Biochemist: A tryptophan sits on a helix of our target, a YbjN domain-containing protein from Armatimonadota, beside a strand and some acidic loops. We have a 64-residue minibinder designed for that site.

The target sequence: MEQAIAIGERQDMTRLTHWILPLVGSAALAGGVFLPAQDTQLDAKQLKEMITNLGYVPKDLAEGKFEFVVSREGLDIPLAAEVSASKNYVWLTAYFGQIPTDFGDRPLKMLRANFEVQPSQFYITKSDKLMMGIALDNRNIHPAILRRNVDKVAKDVASTQALWTFDGFDQSGPQTQAR

The starting binder: MKKRIAIFRRKKNSEIRYEVYSDGRIYYRNGGYVIKFRKNSKAYESLLERLKSKSEFEIEEVEE

Co-folded model of the target and the binder:
């Protein structure tokens, strides 16, 4: 008990010396001015609403995943949108199909194209599906940010059609069709 | 009114890859996923040029 009282007395002297600092901190708390504005994350409903307000017509593909058509460069491209499981990202994706067993050098060409189309990227899922997509950081997404990234993905899908149409499989270079 | 008039089917696995409609549009198909190529676009003309030399597709005319 004596050490607790002495500690309390010494703490009072220390607190008196630092009283201004704790008081300033308390005043900041009382004012609410030191509480940062909370970053907003879109949930699935808010994402769908924002897509609708941009003028698209989203359809449900699955719980929390929506598809909408984007017209760009003469293509009508179904894009999917979803919030990631961690909620840290909003994904905008195009799906091209199941990759063939013999994909040739096309994955290498897609990796090279990723440098040109960044931040869009080709990728192959664990189930061997060929995709192109953009992940947006899900913090304070403004409608203009969403529109810009929708337009970017759609443009990049259109500009890379020779890679994902499979019509130029192992023939992306010159090919002699002897006979 | 608009009907499918031709199919480009892959020889390797018989998958339908392109569908041509009577109004001239081409659909790129992979299962239920479809990208439409609008007639007279740059993308459409580029696709047609690539398809002209396709030995890897069987081309089927589709009845009405």
């Amino acid at each position: 008990m004596e050490q607790a009282i002495a500690i309390g007395e010494r703490q009072d002297m220390t607190r008196l010396t630092h009283w201004i600092l704790p008081l300033v901190g308390s005043a900041a708390l009382a004012g609410g001015v030191f509480l940062p504005a909370q970053d907003t994350q879109l949930d699935a409903k808010q994402l769908k609403e924002m897509i609708t307000n941009l003028g698209y017509v989203p359809k449900d593909l699955a719980e929390g995943k929506f598809e909408f058509v984007v017209s760009r460069e003469g293509l009508d491209i179904p894009l999917a949108a979803e919030v990631s499981a961690s909620k840290n990202y909003v994904w905008l994706t195009a799906y091209f199909g199941q990759i063939p067993t013999d994909f040739g050098d096309r994955p290498l060409k897609m990796l090279r194209a990723n440098f040109e189309v960044q931040p869009s990227q080709f990728y192959i899922t664990k189930s061997d599906k060929l995709m192109m997509g953009i992940a947006l950081d899900n913090r304070n997404i403004h409608p203009a940010i969403l529109r810009r990234n929708v337009d970017k993905v759609a443009k990049d899908v259109a500009s890379t059609q020779a890679l994902w149409t499979f019509d130029g499989f192992d023939q992306s270079g010159p090919q002699t069709q002897a006979r | 009114m608009k009907k499918r008039i031709a199919i480009f089917r892959r020889k390797k696995n018989s998958e339908i890859r392109y569908e041509v409609y009577s109004d001239g549009r081409i659909y790129y198909r992979n299962g239920g996923y479809v990208i439409k190529f609008r007639k007279n676009s740059k993308a459409y003309e580029s696709l047609l040029e690539r398809l002209k030399s396709k030995s890897e597709f069987e081309i089927e005319e589709v009845e009405e």

Structural biologist: That is Trp164; every residue we number above 64 is the target's, and the rest are the binder's. All structures and binding effects here are computed estimates, untested by experiment.

Biochemist: Take Gly31→Asp, Glu56→Val and Phe57→Tyr together. In the loops, Gly31 has no stable contact and Glu56 grazes Phe166, Asp167 and Phe169, while strand residue Phe57 rests on Asp167. Does this candidate gain or lose affinity?

Structural biologist: It gains predicted affinity and becomes the current lead. Asp31 hydrogen-bonds to Tyr95 and forms a salt bridge with Lys129, Val56 rests on Asp170, and Tyr57 hydrogen-bonds to Asp167. Removing a carboxylate near that acidic loop may also help, but the contributions can't be separated.

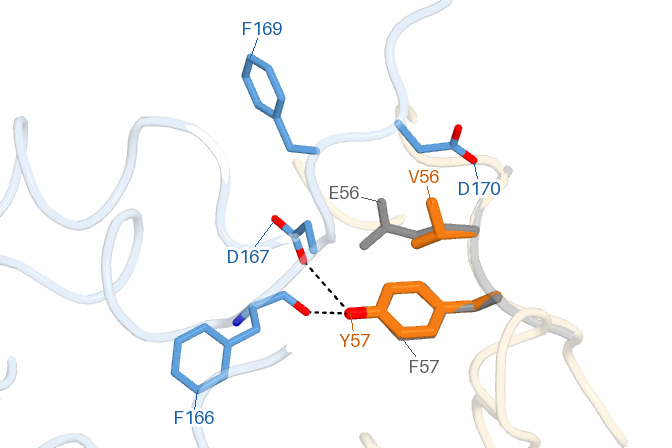
Glu56→Val and Phe57→Tyr with the target's Phe166, Asp167, Phe169 and Asp170; old side chains are gray, new ones orange and target residues blue. Each close-up shows one of several predicted models, with close polar atoms joined by dashes; the text goes by what most predictions agree on, which may be fewer bonds.

Biochemist: Would Tyr18→Phe disrupt binding? That strand residue only brushes Thr165 and Asp167.

Structural biologist: No, modelled binding looks undisturbed, and the lead stands. Phe18 lies against Thr165, while Tyr57 loses its bond to Asp167. The hydroxyl at 18 seems dispensable.

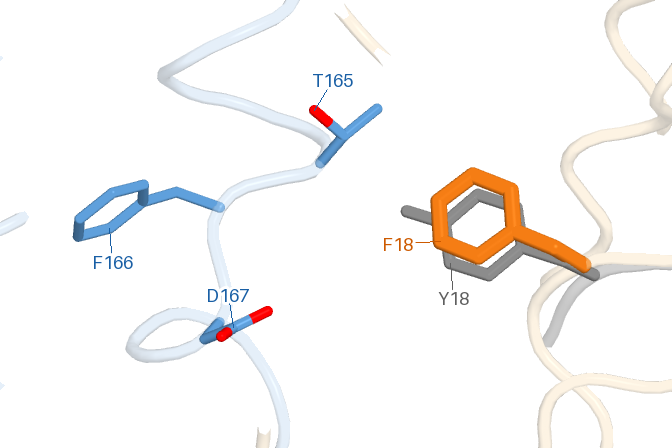
Tyr18→Phe with the target's Thr165, Phe166 and Asp167.

Biochemist: How would Asp31→Ser, Phe37→Met and Leu47→Arg change the interaction? Asp31 holds Tyr95 and Lys129, strand residue Phe37 contacts Leu75, Gln161 and Trp164, and helical Leu47 grazes Gln161.

Structural biologist: They are predicted to weaken it greatly, so we drop them. No reliable binding arrangement emerges. Losing a salt bridge, losing an aromatic ring or adding a charge could each be responsible.

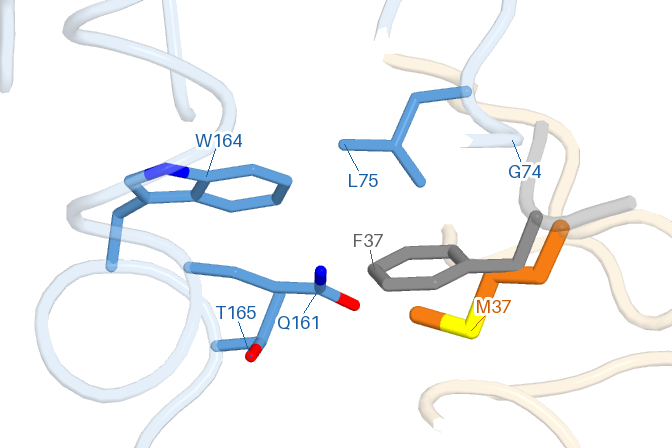
Phe37→Met with the target's Gly74, Leu75, Gln161, Trp164 and Thr165.

Biochemist: Lys36 lies against Asp76, pairing with it backbone to backbone. Tell me whether Lys36→Thr gains or loses affinity.

Structural biologist: It gains in the prediction and takes the lead. Thr36 keeps those contacts, and Arg38 now also leans on Asp76. Beta-branched threonine favors strands, so it may steady the pairing.

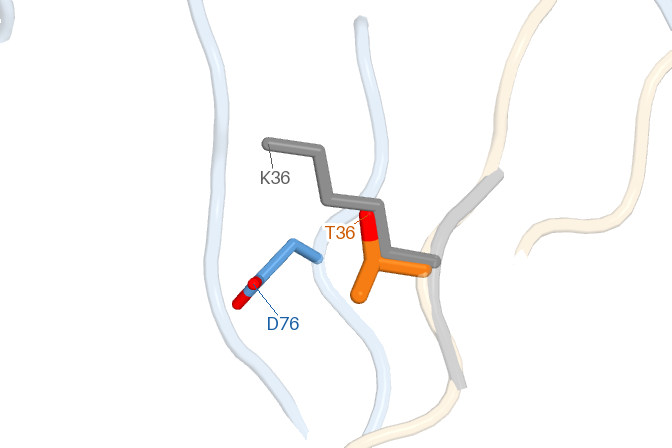
Lys36→Thr with the target's Asp76.

Biochemist: Would Arg10→His disrupt binding? From the first strand, the arginine makes a salt bridge with Asp170.

Structural biologist: Yes, severely in the model, so Arg10 stays. His10 merely grazes Phe166, and Tyr28 loses its bond to the Phe96 backbone. Shorter and mostly neutral, histidine probably lacks the reach and charge this acidic region suits.

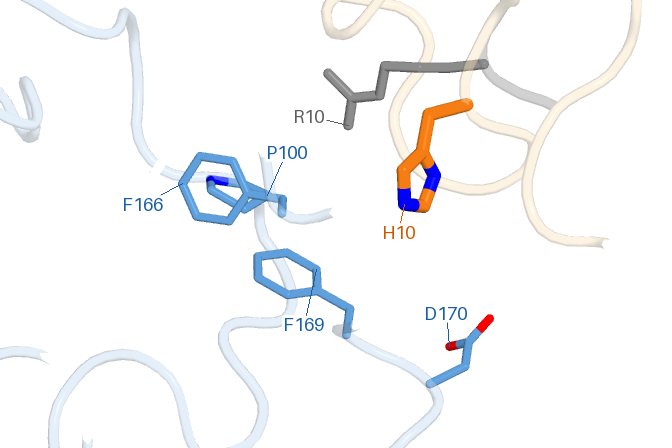
Arg10→His with the target's Pro100, Phe166, Phe169 and Asp170.

Biochemist: What would Tyr57→Lys do to the interaction, given the tyrosine's hydrogen bond to Asp167?

Structural biologist: It is expected to weaken it, and we keep tyrosine. Lys57 finds no lasting partner, and the binder shifts. Positive charge apparently can't substitute for a well-placed ring and hydroxyl.

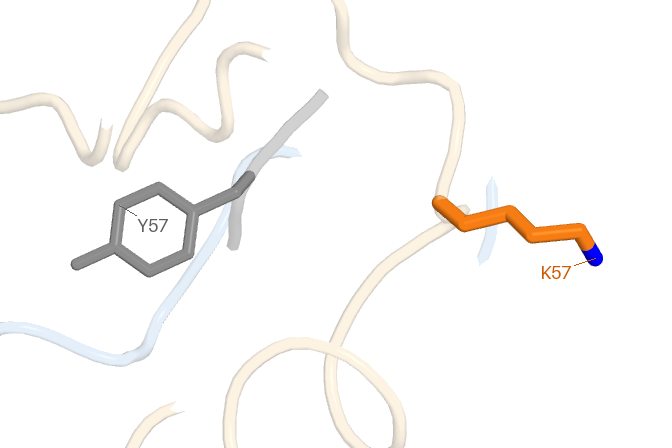
Tyr57→Lys, with the old binder laid onto the new pose and no target residue near enough to draw.

Biochemist: Consider Lys12→His, Tyr28→Phe and Tyr57→Asp. Loop residue Lys12 pairs with Asp102, and Tyr57 bonds to Asp167. Strand residue Tyr28 contacts Trp164 and Thr165 and hydrogen-bonds to the Phe96 and Trp164 backbones. Is affinity gained or lost?

Structural biologist: Predicted affinity falls, and the lead stands. The binder shifts, His12 loses contact, Phe28 sits against Phe96 and Trp164, and Asp57 just skims Phe169 and Asp170. Aspartate beside an acidic loop is a plausible culprit, though it isn't isolated.

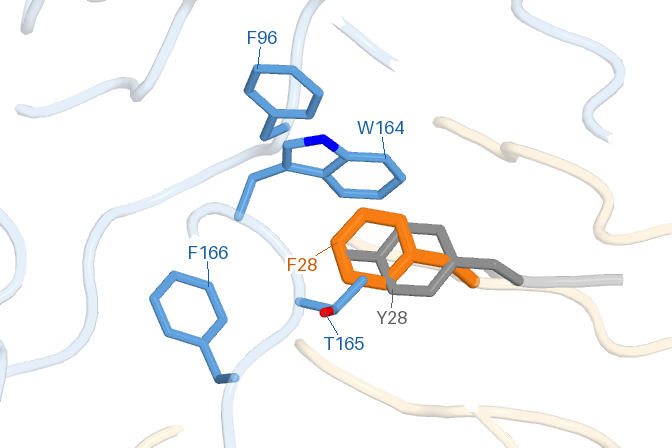
Tyr28→Phe with the target's Phe96, Trp164, Thr165 and Phe166.

Biochemist: Would Glu15→Arg disrupt binding? That loop glutamate has no regular partner.

Structural biologist: No, it enhances modelled binding, giving a new lead. Arg15 hydrogen-bonds to Gln98, and Asn30 and Arg10 gain bonds to the Gln98 and Phe166 backbones, although some contacts with Tyr95 and Phe96 go. A long, positive donor probably suits this acidic surface better.

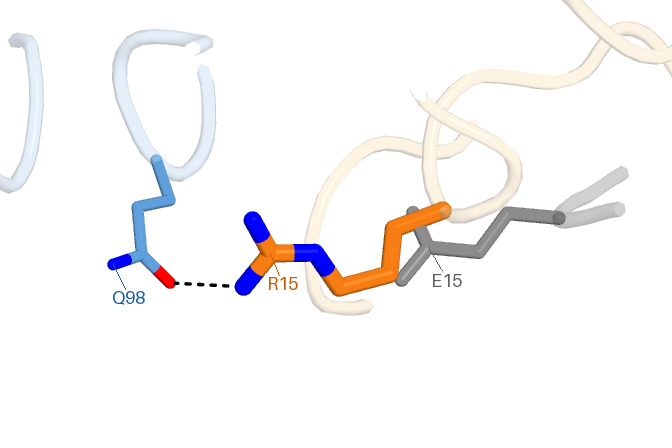
Glu15→Arg with the target's Gln98.

Biochemist: Loop residue Arg38 rests on Gly74 and Asp76, with a backbone bond to the former and a salt bridge to the latter. How would Arg38→Lys change things?

Structural biologist: It would weaken predicted binding sharply, so arginine stays. Lys38 keeps all those contacts and adds a hydrogen bond to Ser71, so the contacts don't explain the loss.

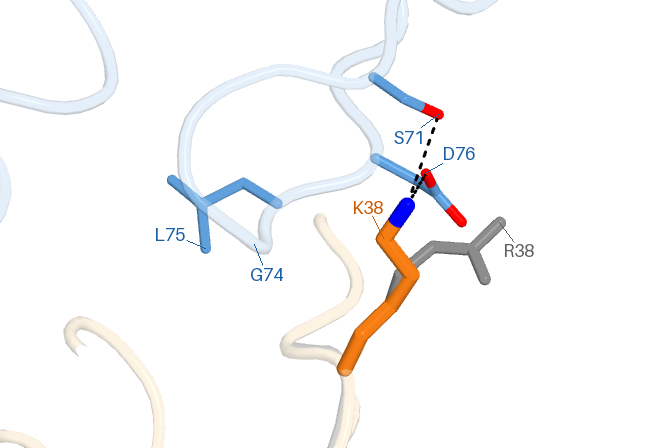
Arg38→Lys with the target's Ser71, Gly74, Leu75 and Asp76.

Biochemist: Do Arg17→Leu, Ile26→Leu and Tyr28→Phe raise or lower affinity? Of these strand residues, only Tyr28 engages the target, resting on Trp164 and Thr165 and bonding to their backbones.

Structural biologist: Computed affinity drops steeply, and we discard them. Phe28 contacts Trp164, Thr165 and Phe166 without hydrogen bonds, while Arg10, Arg15 and Asp31 lose bonds too. Neither leucine reaches the target, but they might alter the binder's sheet.

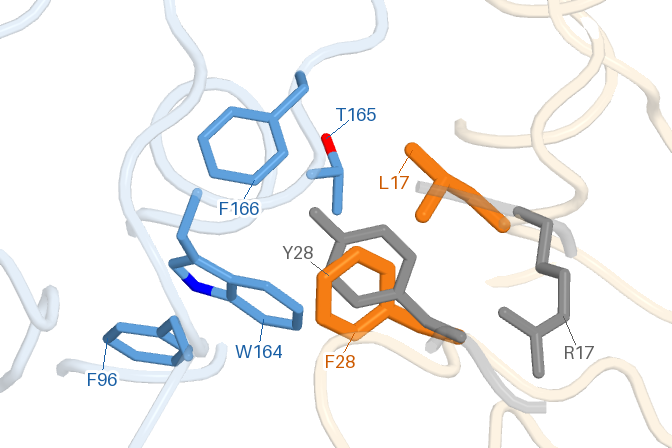
Tyr28→Phe and Arg17→Leu with the target's Phe96, Trp164, Thr165 and Phe166.

Biochemist: Would Ser55→Glu, at a loop position without stable target contact, disrupt binding?

Structural biologist: Yes, the model shows a large loss, so serine stays. Glu55 has no partner either, and Val34 and Ile35 lose contact with Phe96 and Ile77. Repulsion from the acidic target is possible, but no direct contact explains it.

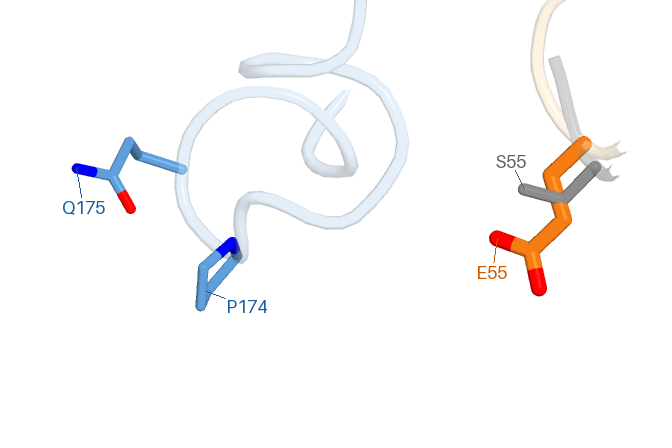
Ser55→Glu with the target's Pro174 and Gln175.

Biochemist: How would Lys11→Asn, Lys12→Tyr and Val34→Met affect the interaction? Loop residue Lys11 is unengaged, Lys12 touches Asp102, and strand residue Val34 sits on Phe96.

Structural biologist: They are predicted to weaken it greatly and aren't kept. Asn11 and Tyr12 have no steady partners, and Met34 only brushes Pro78. Both the lost positive charge and valine's lost fit could matter.

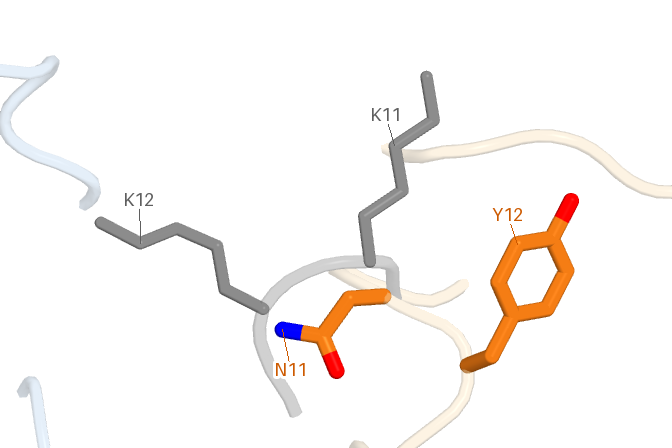
Lys12→Tyr and Lys11→Asn, with the old binder laid onto the new pose and no target residue near enough to draw.

Biochemist: Tell me whether Tyr28→Phe, Tyr44→Ala and Ser53→Arg gain or lose affinity. Tyr28 still holds Trp164 and Thr165; the other two, on the helix, make no stable contact.

Structural biologist: They gain predicted affinity, and this becomes the current lead. Phe28 nestles against Trp164 and Phe166, while Ala44 and Arg53 remain unengaged. Arg10 reaches Pro100 and Asn13 bonds to Thr101, though Arg15 loses its bond to Gln98. Phe28 also appeared in losing candidates, so its value may depend on the accompanying replacements.

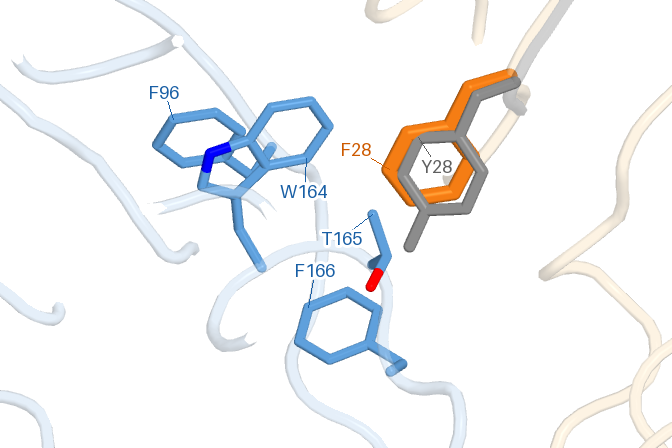
Tyr28→Phe with the target's Phe96, Trp164, Thr165 and Phe166.

Biochemist: Would Asn30→His disrupt binding? This loop asparagine lies on Gly97 and hydrogen-bonds to the Phe96 and Gln98 backbones.

Structural biologist: Yes, modelled binding suffers badly, and we keep asparagine. His30 touches Tyr95 and Gly97 but makes neither bond. The compact amide probably fits that backbone in a way a ring can't.

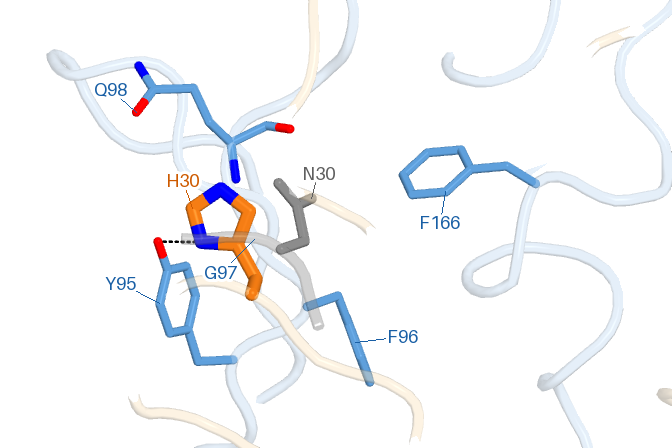
Asn30→His with the target's Tyr95, Phe96, Gly97, Gln98 and Phe166.

Biochemist: Loop residue Lys54 touches Asp167 and Asp170 and bonds to the Asp167 backbone. How would Lys54→Leu change the interaction?

Structural biologist: It likely wouldn't, by the prediction, so the lead stands. Leu54 keeps only the packing against Asp167, while Arg50 regains a bond to Gln161. Gains and losses may cancel.

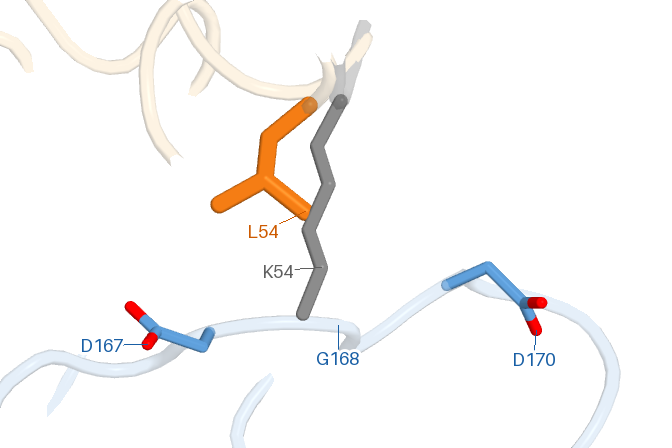
Lys54→Leu with the target's Asp167, Gly168 and Asp170.

Biochemist: Lys12 rests against Asp102. Does Lys12→Arg gain or lose affinity?

Structural biologist: Neither; computed affinity is about the same, and lysine stays. Arg12 makes the same contact, suggesting either long, positive side chain serves.

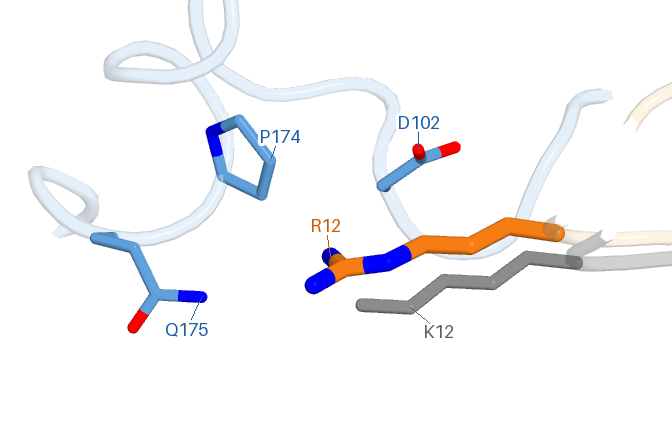
Lys12→Arg with the target's Asp102, Pro174 and Gln175.

Biochemist: Would Asn30→Gln, Asp31→Lys and Leu47→Gln disrupt binding? Asn30 bonds to the Phe96 and Gln98 backbones, Asp31 engages Tyr95, Gln98 and Lys129, and Leu47 now rests on Thr165.

Structural biologist: Yes, the predicted loss is large, and we drop them. The binder shifts, Gln30 bonds to the Gly97 backbone instead, Lys31 loses contact, and Gln47 just skims Thr165 and Asp167. Lys129 may repel Lys31, but any of these replacements could contribute.

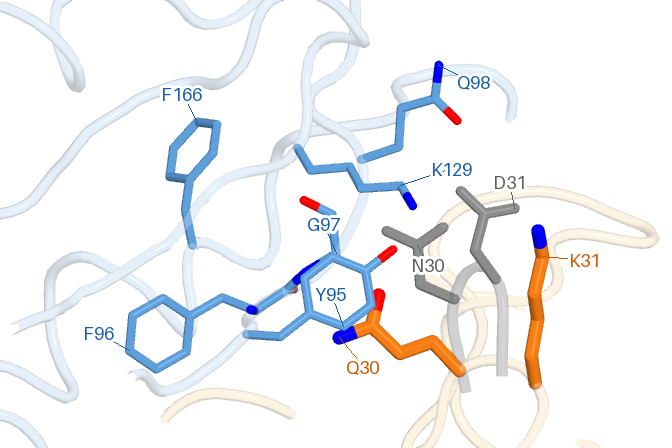
Asn30→Gln and Asp31→Lys with the target's Tyr95, Phe96, Gly97, Gln98, Lys129 and Phe166.

Biochemist: Which design is best overall?

Structural biologist: The one carrying Glu15→Arg, Tyr28→Phe, Gly31→Asp, Lys36→Thr, Tyr44→Ala, Ser53→Arg, Glu56→Val and Phe57→Tyr. It is predicted to bind far better than the start, with a confidently modelled interface.

Its sequence: MKKRIAIFRRKKNSRIRYEVYSDGRIYFRNDGYVITFRKNSKAAESLLERLKRKSVYEIEEVEE

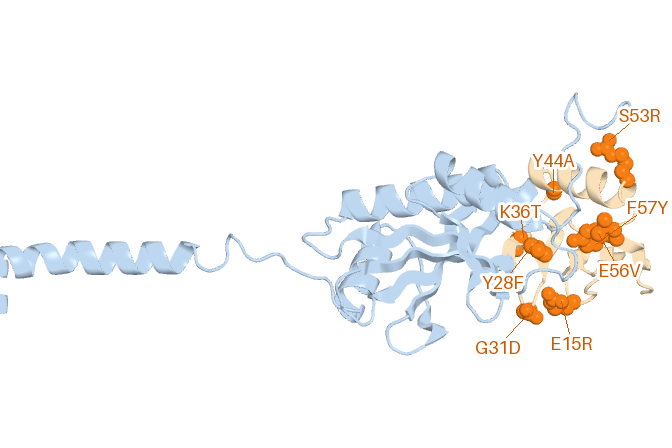
The whole final complex, with the target pale blue, the binder pale orange and side chains that differ from the start as orange spheres.

Biochemist: So what does this target want from a binder?

Structural biologist: The predictions favor a hydrophobic center, with Phe28, Val34, Ile35 and Phe37 covering the target's Leu75, Phe96, Trp164 and Phe166. Beside it, they favor strand-forming Thr36 paired with Asp76, and arginine specifically at 38. Along the target's backbone from Tyr95 to Ile99, they favor hydrogen bonding from compact Asn30, long Arg15 and Asp31, which also pairs with Lys129.

Toward the acidic loops, they favor Arg10, lysine or arginine at 12, and Tyr57 against Phe166 and Asp167. Positions 18 and 54 tolerate phenylalanine and leucine, respectively. The models argue against histidine at 10 or 30, lysine at 38 or 57, and added acidic side chains around 55 to 57, even where they make little or no contact.